Designing an antibody against ribosomal protein bS6

This site on bS6, a small ribosomal subunit protein from Thermoactinomycetaceae, mixes nonpolar side chains with charged ones across strands, loops and a helix. A binder has to cover the greasy patches while leaving nearby charges and backbone groups paired or exposed to water.

Target sequence: MSKYEIMFIVRPNVEEEKLTDARNKIQDVINQRGGQITETNDMGRRRFAYVINHDQQKYHEGLYTVYQFETTDASTLTELDRVINIDDRIIRHLTINLDEK

Starting antibody Fv: VH: EVQLLESGGGLVQPGGSLRLSCAASGFDFGLYAFSWVRQAPGKGLEWVSSINPNGDDIYYADSVKGRFTISRDNSKNTLYLQMNSLRAEDTAVYYCARSNGVFSPFPHFFSVWGQGTTVTVSS VL: QAVLTQPASLSASPGASASLTCTLRSGLEVDFVIVYWYQQKPGSPPQYLLRYLSDSLKQQGSGVPSRFSGSKDASANAGILLISGLQSEDEADYYCMIGMDDGQVFGGGTKLTVL

Antibody residues are marked HC (heavy chain) or LC (light chain) and numbered sequentially along each chain; unmarked residues belong to bS6. All structures and binding effects here come from calculation rather than experiment. Each mutant is made from the working design, the best so far, and compared with it.

1. LC Val33 rests against Ala49, and LC Met100 grazes Tyr50. What does LC Val33Phe + LC Met100Trp do? Prediction: Affinity is expected to fall sharply. No reliable binding geometry emerges; the larger rings may not fit beside this target loop.

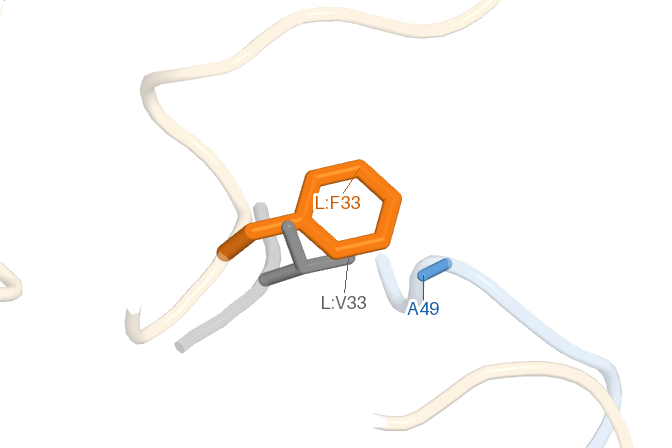
LC Val33Phe beside Ala49, with the old side chain gray, the new one orange and target residues blue. In every panel, a dashed line is a polar contact in that particular model; the text follows the consensus of the predictions, so the two can differ.

2. HC His108 and HC Ser111 lightly brush Ile96 and Glu100, respectively. How does HC His108Gly + HC Ser111Gly compare? Prediction: Computed affinity is about the same, so the starting design stays. Both glycines make only marginal contact, and HC Phe109 gains Glu100. The removed side chains probably contribute little here.

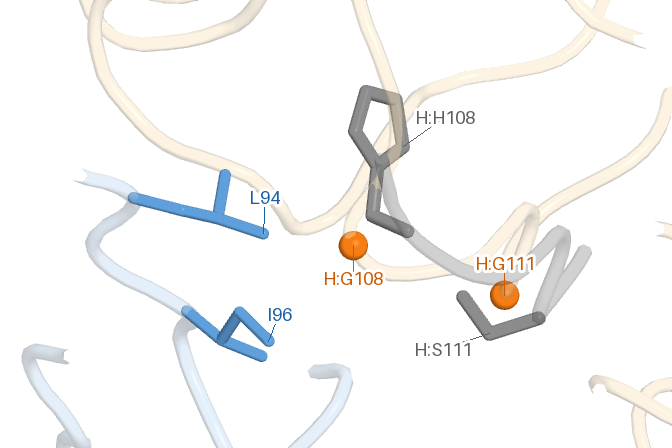
HC His108Gly + HC Ser111Gly with Leu94 and Ile96.

3. HC Val102 contacts Tyr4, Thr95 and Ile96 and pairs its backbone with Thr95. HC Phe103 covers Leu77, Thr78 and Asp81, while HC Ser104 has no steady partner. What follows from HC Val102Asn + HC Phe103Arg + HC Ser104Met? Prediction: The calculation strongly disfavors it and cannot place the antibody with confidence. Polar side chains at HC 102 and 103 plausibly spoil nonpolar packing against the strand and helix.

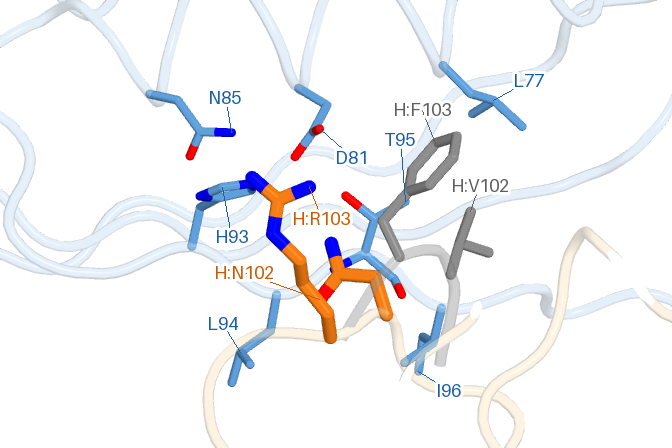
HC Phe103Arg + HC Val102Asn, overlaid on the earlier pose, with Leu77, Asp81, Thr95 and Ile96.

4. HC Val102 lies along Thr95, while LC Asp101 contacts Tyr50 and forms a salt bridge with Arg92. What about HC Val102Leu + LC Asp101Met? Prediction: Modelled affinity is essentially unchanged, and neither substitution is kept. The leucine retains the backbone hydrogen bond and trades Ile96 for Leu77. The methionine meets Tyr50 and Val51, perhaps offsetting the lost salt bridge.

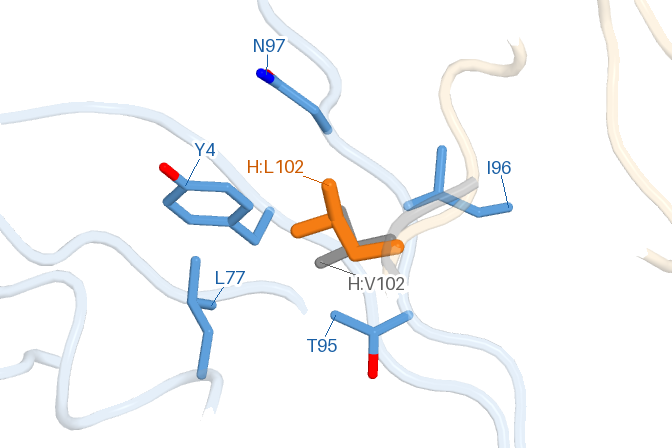
HC Val102Leu among Tyr4, Leu77, Thr95, Ile96 and Asn97.

5. LC Asp31 makes a backbone hydrogen bond to Arg46, against which LC Leu53 rests. How does LC Asp31Leu + LC Leu53Thr fare? Prediction: It is expected to reduce affinity greatly, and the modelled complex is uncertain. The shorter threonine may give Arg46 less cover, though either substitution could be responsible.

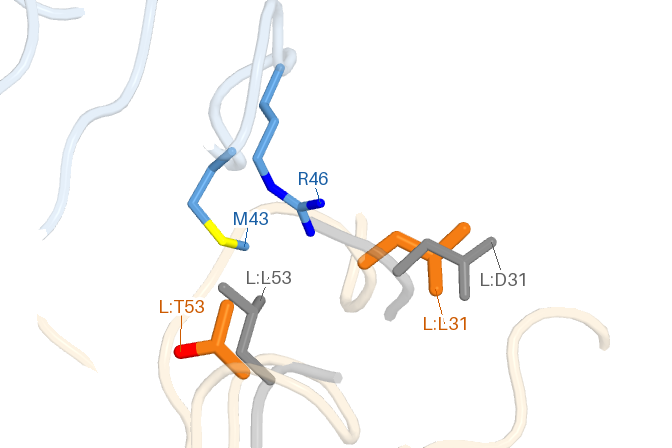
LC Leu53Thr + LC Asp31Leu near Met43 and Arg46.

6. HC Val102 sits against Tyr4, Thr95 and Ile96, and LC Ser56 skims Asn41 and Met43. What does HC Val102Glu + LC Ser56Ile do? Prediction: Computed affinity is far lower, with no dependable structure. Burying a carboxylate at HC 102 is a likely cost, consistent with leucine being tolerated there while the asparagine-containing mutant is not.

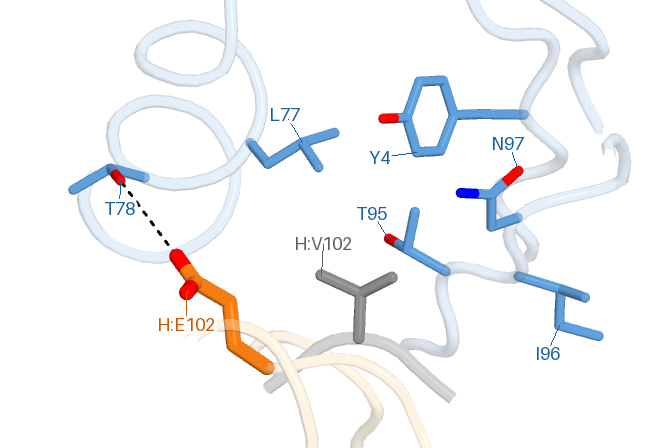
HC Val102Glu with Tyr4, Leu77, Thr95 and Ile96.

7. HC Gly101 just reaches Thr95 and Ile96, and LC Phe32 lies against Arg47 and Phe48. What is the effect of HC Gly101Arg + LC Phe32Ile? Prediction: The pair is heavily disfavored by the calculation. New contacts cannot be assigned, but arginine may crowd a place where the HC loop runs close to the strand.

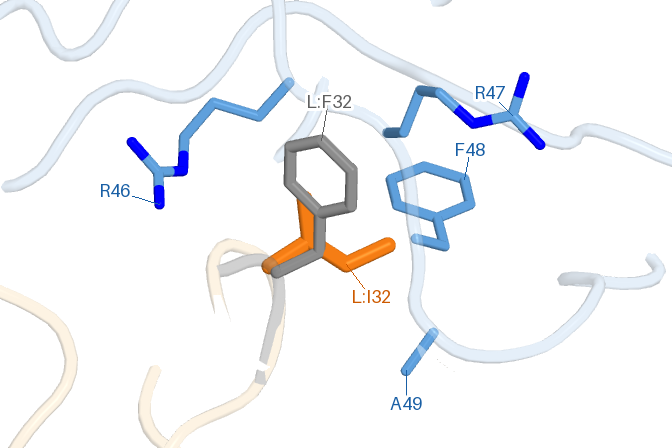
LC Phe32Ile, overlaid on the earlier pose, with Arg46, Arg47, Phe48 and Ala49.

8. HC Phe109 contacts Ile96, and LC Val33 contacts Ala49. How does HC Phe109Trp + LC Val33Ile compare? Prediction: It is expected to reduce affinity, and its placement is unreliable. Both substitutions add nonpolar bulk, suggesting limited room at one or both positions.

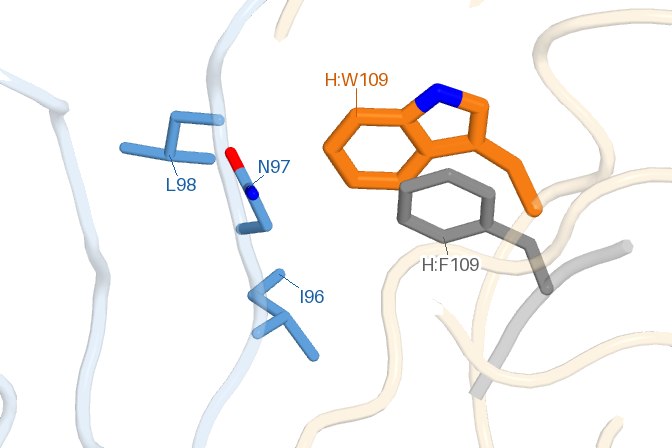
HC Phe109Trp beside Ile96, Asn97 and Leu98.

9. LC Leu57 rests on Met43 and Val66, while LC Met100 grazes Tyr50. What follows from LC Leu57Tyr + LC Met100Leu? Prediction: Computed affinity is higher, and this becomes the working design. The tyrosine keeps both contacts, reaches Met7 and hydrogen-bonds to Glu5; LC Leu100 remains marginal. A ring with a polar tip suits a nonpolar patch bordered by a carboxylate, so tyrosine is the likelier contributor, though it is not tested alone.

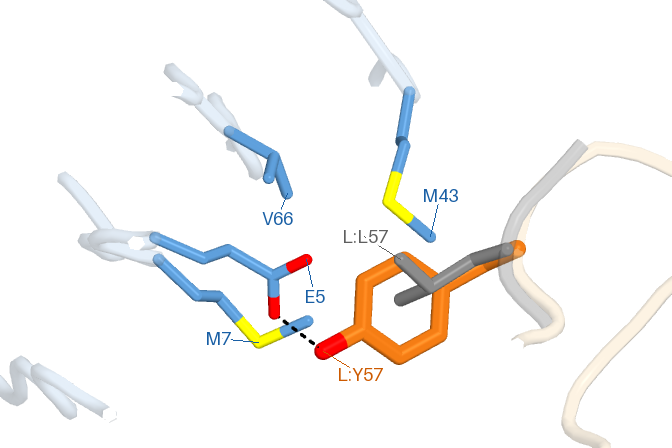
LC Leu57Tyr with Glu5, Met7, Met43 and Val66.

10. HC Phe103 now contacts Leu77, Asp81 and Thr95, HC Pro105 has no steady partner, and HC Phe109 only brushes Ile96 and Asn97. What about HC Phe103Leu + HC Pro105Gly + HC Phe109Tyr? Prediction: The calculation favors it, and all three carry forward. The leucine meets Thr78 and Asp81, and the tyrosine settles on Ile96. HC Phe106 gains Arg92 and HC His108 gains Leu94, while HC Val2 loses Lys101. A more flexible loop may fit the strand better.

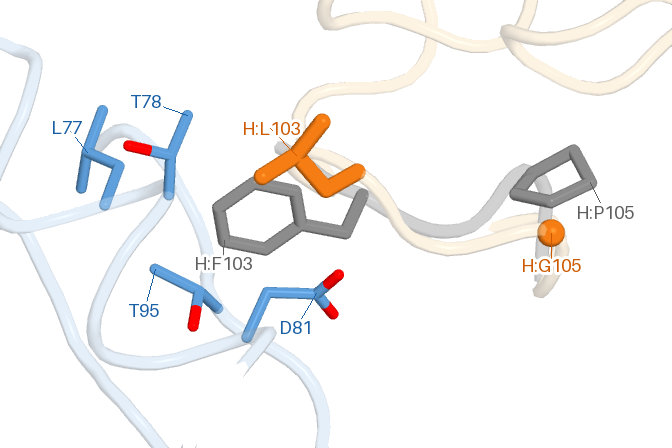
HC Phe103Leu + HC Pro105Gly with Leu77, Thr78, Asp81 and Thr95.

11. LC Phe32 contacts Arg47 and Ala49, LC Leu53 contacts Arg46, and LC Tyr57 hydrogen-bonds to Glu5. What does LC Phe32Gln + LC Leu53Glu + LC Tyr57Phe do? Prediction: Modelled affinity is much lower, with no trustworthy complex. Losing the hydroxyl that pairs with Glu5, or the nonpolar cover on Arg46, could explain it.

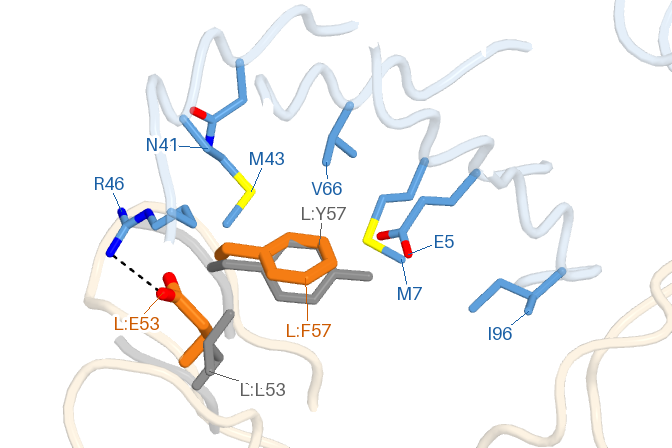
LC Tyr57Phe + LC Leu53Glu with Glu5, Met7, Met43, Arg46 and Val66.

12. LC Leu53 leans on Arg46, and LC Asp101 on Tyr50. How does LC Leu53Tyr + LC Asp101Leu fare? Prediction: It is strongly disfavored by the calculation, which leaves the binding geometry unresolved. Since methionine is tolerated at LC 101 in mutant 4, suspicion falls on the bulky ring beside Arg46.

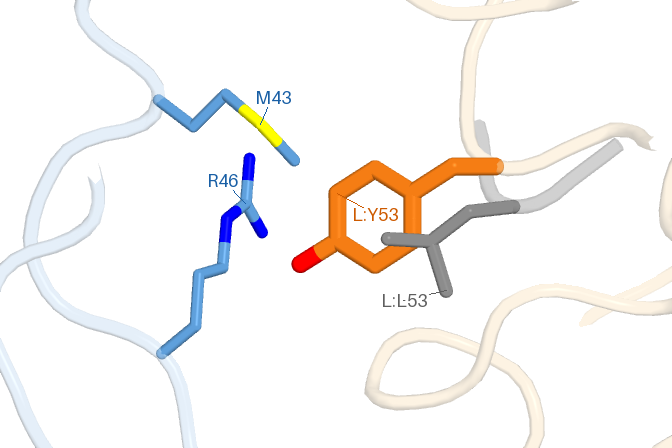
LC Leu53Tyr near Met43 and Arg46.

13. HC Tyr109 contacts Ile96, and LC Tyr57 spans Glu5, Met7, Met43 and Val66. What is the effect of HC Tyr109Phe + LC Tyr57Leu? Prediction: Restoring these starting residues is expected to reduce affinity. The phenylalanine keeps Ile96, but the leucine loses Glu5 and Met7. Arg92 exchanges its HC Phe106 contact for a salt bridge with LC Asp101. This again suggests that LC Tyr57 matters.

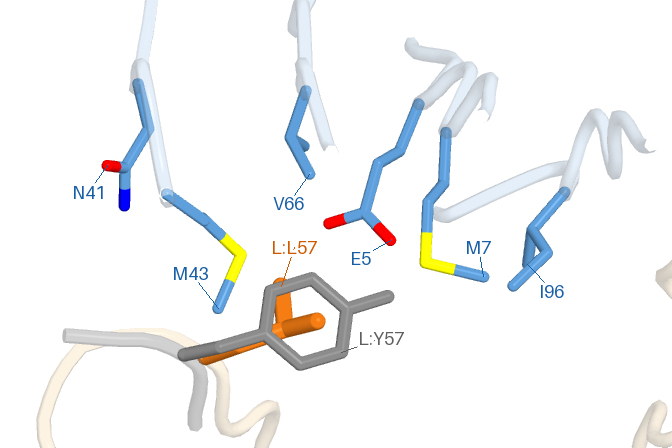
LC Tyr57Leu with Glu5, Met7, Met43 and Val66.

14. HC Pro53 makes no lasting target contact, and LC Phe32 lies against Arg47 and Ala49. What follows from HC Pro53His + LC Phe32Asp? Prediction: The pair is expected to enhance affinity and joins the working design. The aspartate keeps both contacts, the histidine gains none, and HC Ser104 now hydrogen-bonds to Asp81. Negative charge may suit the neighborhood of Arg46 and Arg47, although no salt bridge appears.

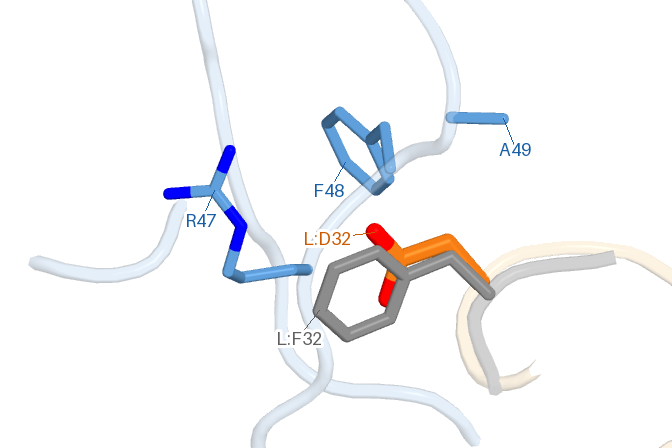
LC Phe32Asp beside Arg47, Phe48 and Ala49.

15. HC Gly30 has no steady partner, HC His108 contacts Leu94, and LC Asp32 contacts Arg47 and Ala49. How does HC Gly30Ser + HC His108Gly + LC Asp32Phe compare? Prediction: Computed affinity is lower. The phenylalanine adds Phe48, but the Leu94 contact weakens and HC Asn100 loses a hydrogen bond to Asn97 while gaining contact with Ile96. The lost charge may matter, as may HC His108, which is more engaged than it was before mutant 2.

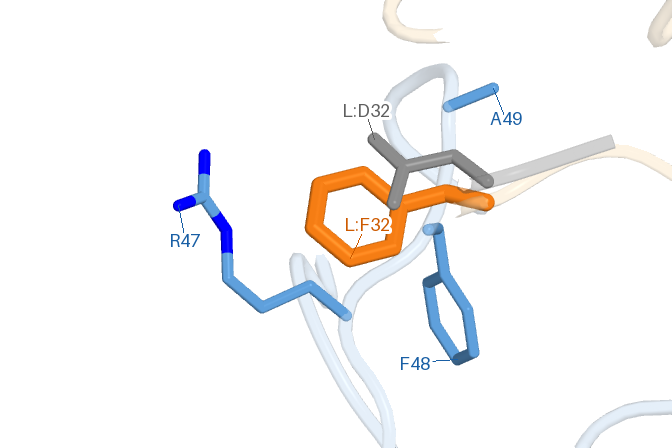
LC Asp32Phe beside Arg47, Phe48 and Ala49.

16. HC Gly101 skims Leu94, Thr95 and Ile96, HC Phe106 contacts Arg92, and LC Leu53 contacts Arg46. What about HC Gly101Met + HC Phe106Gln + LC Leu53Tyr? Prediction: The calculation strongly disfavors it. The methionine reaches Leu94 and the tyrosine adds Met43, but the glutamine leaves Arg92. HC His108 loses Leu94, HC Ser104 shifts from Asp81 to Leu94 and Thr95, and LC Asp31 loses its hydrogen bond to Arg46. Added bulk seems to displace existing interactions.

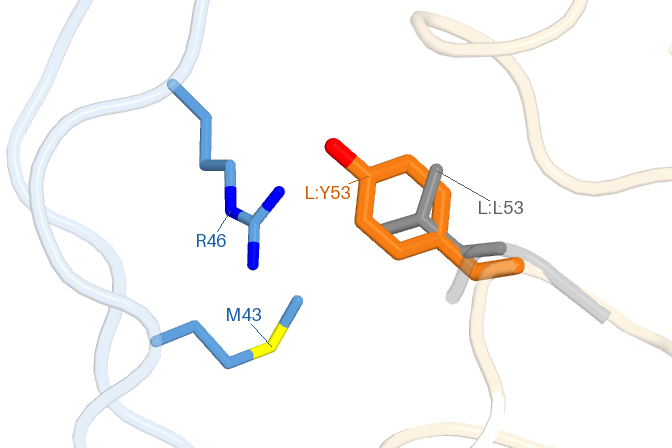
LC Leu53Tyr with Met43 and Arg46.

17. LC Ser54 has no steady partner, and LC Asp101 rests on Tyr50. What does LC Ser54Gln + LC Asp101Leu do? Prediction: Modelled affinity is about level, so the working design stays. The glutamine hydrogen-bonds to Arg46 without evident net benefit, and the leucine keeps Tyr50. This tolerance points further toward LC Leu53Tyr as the problem in mutant 12.

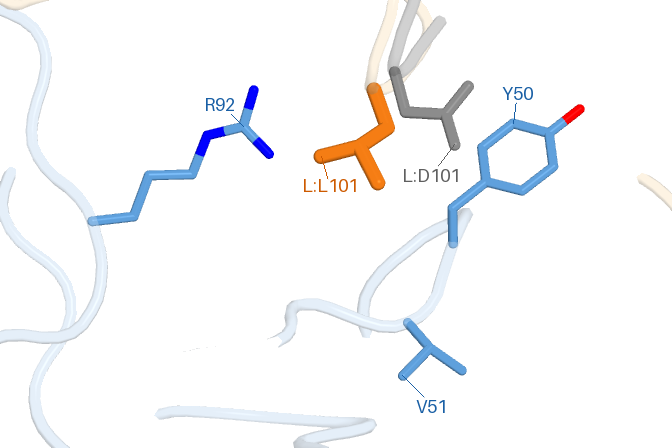
LC Asp101Leu with Tyr50, Val51 and Arg92.

The best design overall is mutant 14, with a confidently modelled interface and far higher predicted affinity than the start. It carries HC Pro53His + HC Phe103Leu + HC Pro105Gly + HC Phe109Tyr + LC Phe32Asp + LC Leu57Tyr + LC Met100Leu.

Final sequence: VH: EVQLLESGGGLVQPGGSLRLSCAASGFDFGLYAFSWVRQAPGKGLEWVSSINHNGDDIYYADSVKGRFTISRDNSKNTLYLQMNSLRAEDTAVYYCARSNGVLSGFPHYFSVWGQGTTVTVSS VL: QAVLTQPASLSASPGASASLTCTLRSGLEVDDVIVYWYQQKPGSPPQYLLRYLSDSYKQQGSGVPSRFSGSKDASANAGILLISGLQSEDEADYYCMIGLDDGQVFGGGTKLTVL

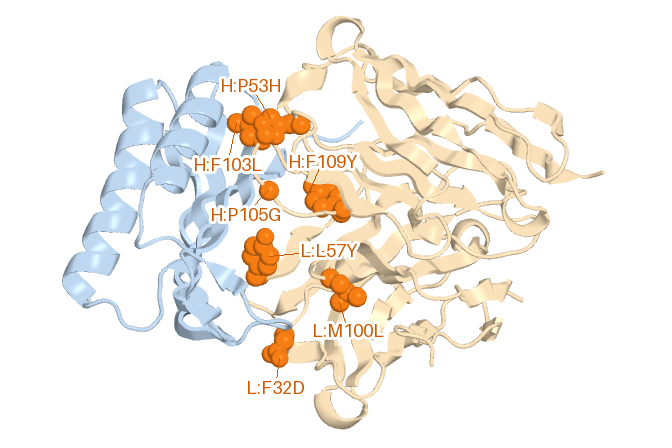
The final complex, with bS6 pale blue, the antibody pale orange and side chains that differ from the start as orange spheres.

Because every mutant combines substitutions, preferences at single positions are inferences. Along the strand from Arg92 to Asn97, the predictions favor backbone pairing through HC Asn100 and an aliphatic residue at HC 102, with glycine between them. Rings at HC 106, 108 and 109 cover Arg92, Leu94 and Ile96, while HC Leu103 and HC Ser104, followed by glycine, meet the helix around Asp81. On the light chain, they favor tyrosine at 57 to link Glu5 with the nonpolar patch, leucine at 53 against Arg46, and aspartate at 32 near Arg47. LC Asp31 and LC Arg51 retain their bonds to Arg46 and Glu5, whereas LC 101 appears tolerant. The predictions disfavor designs with polar side chains at HC 102, replacements for LC Leu53, or extra bulk at HC 101 or LC 33.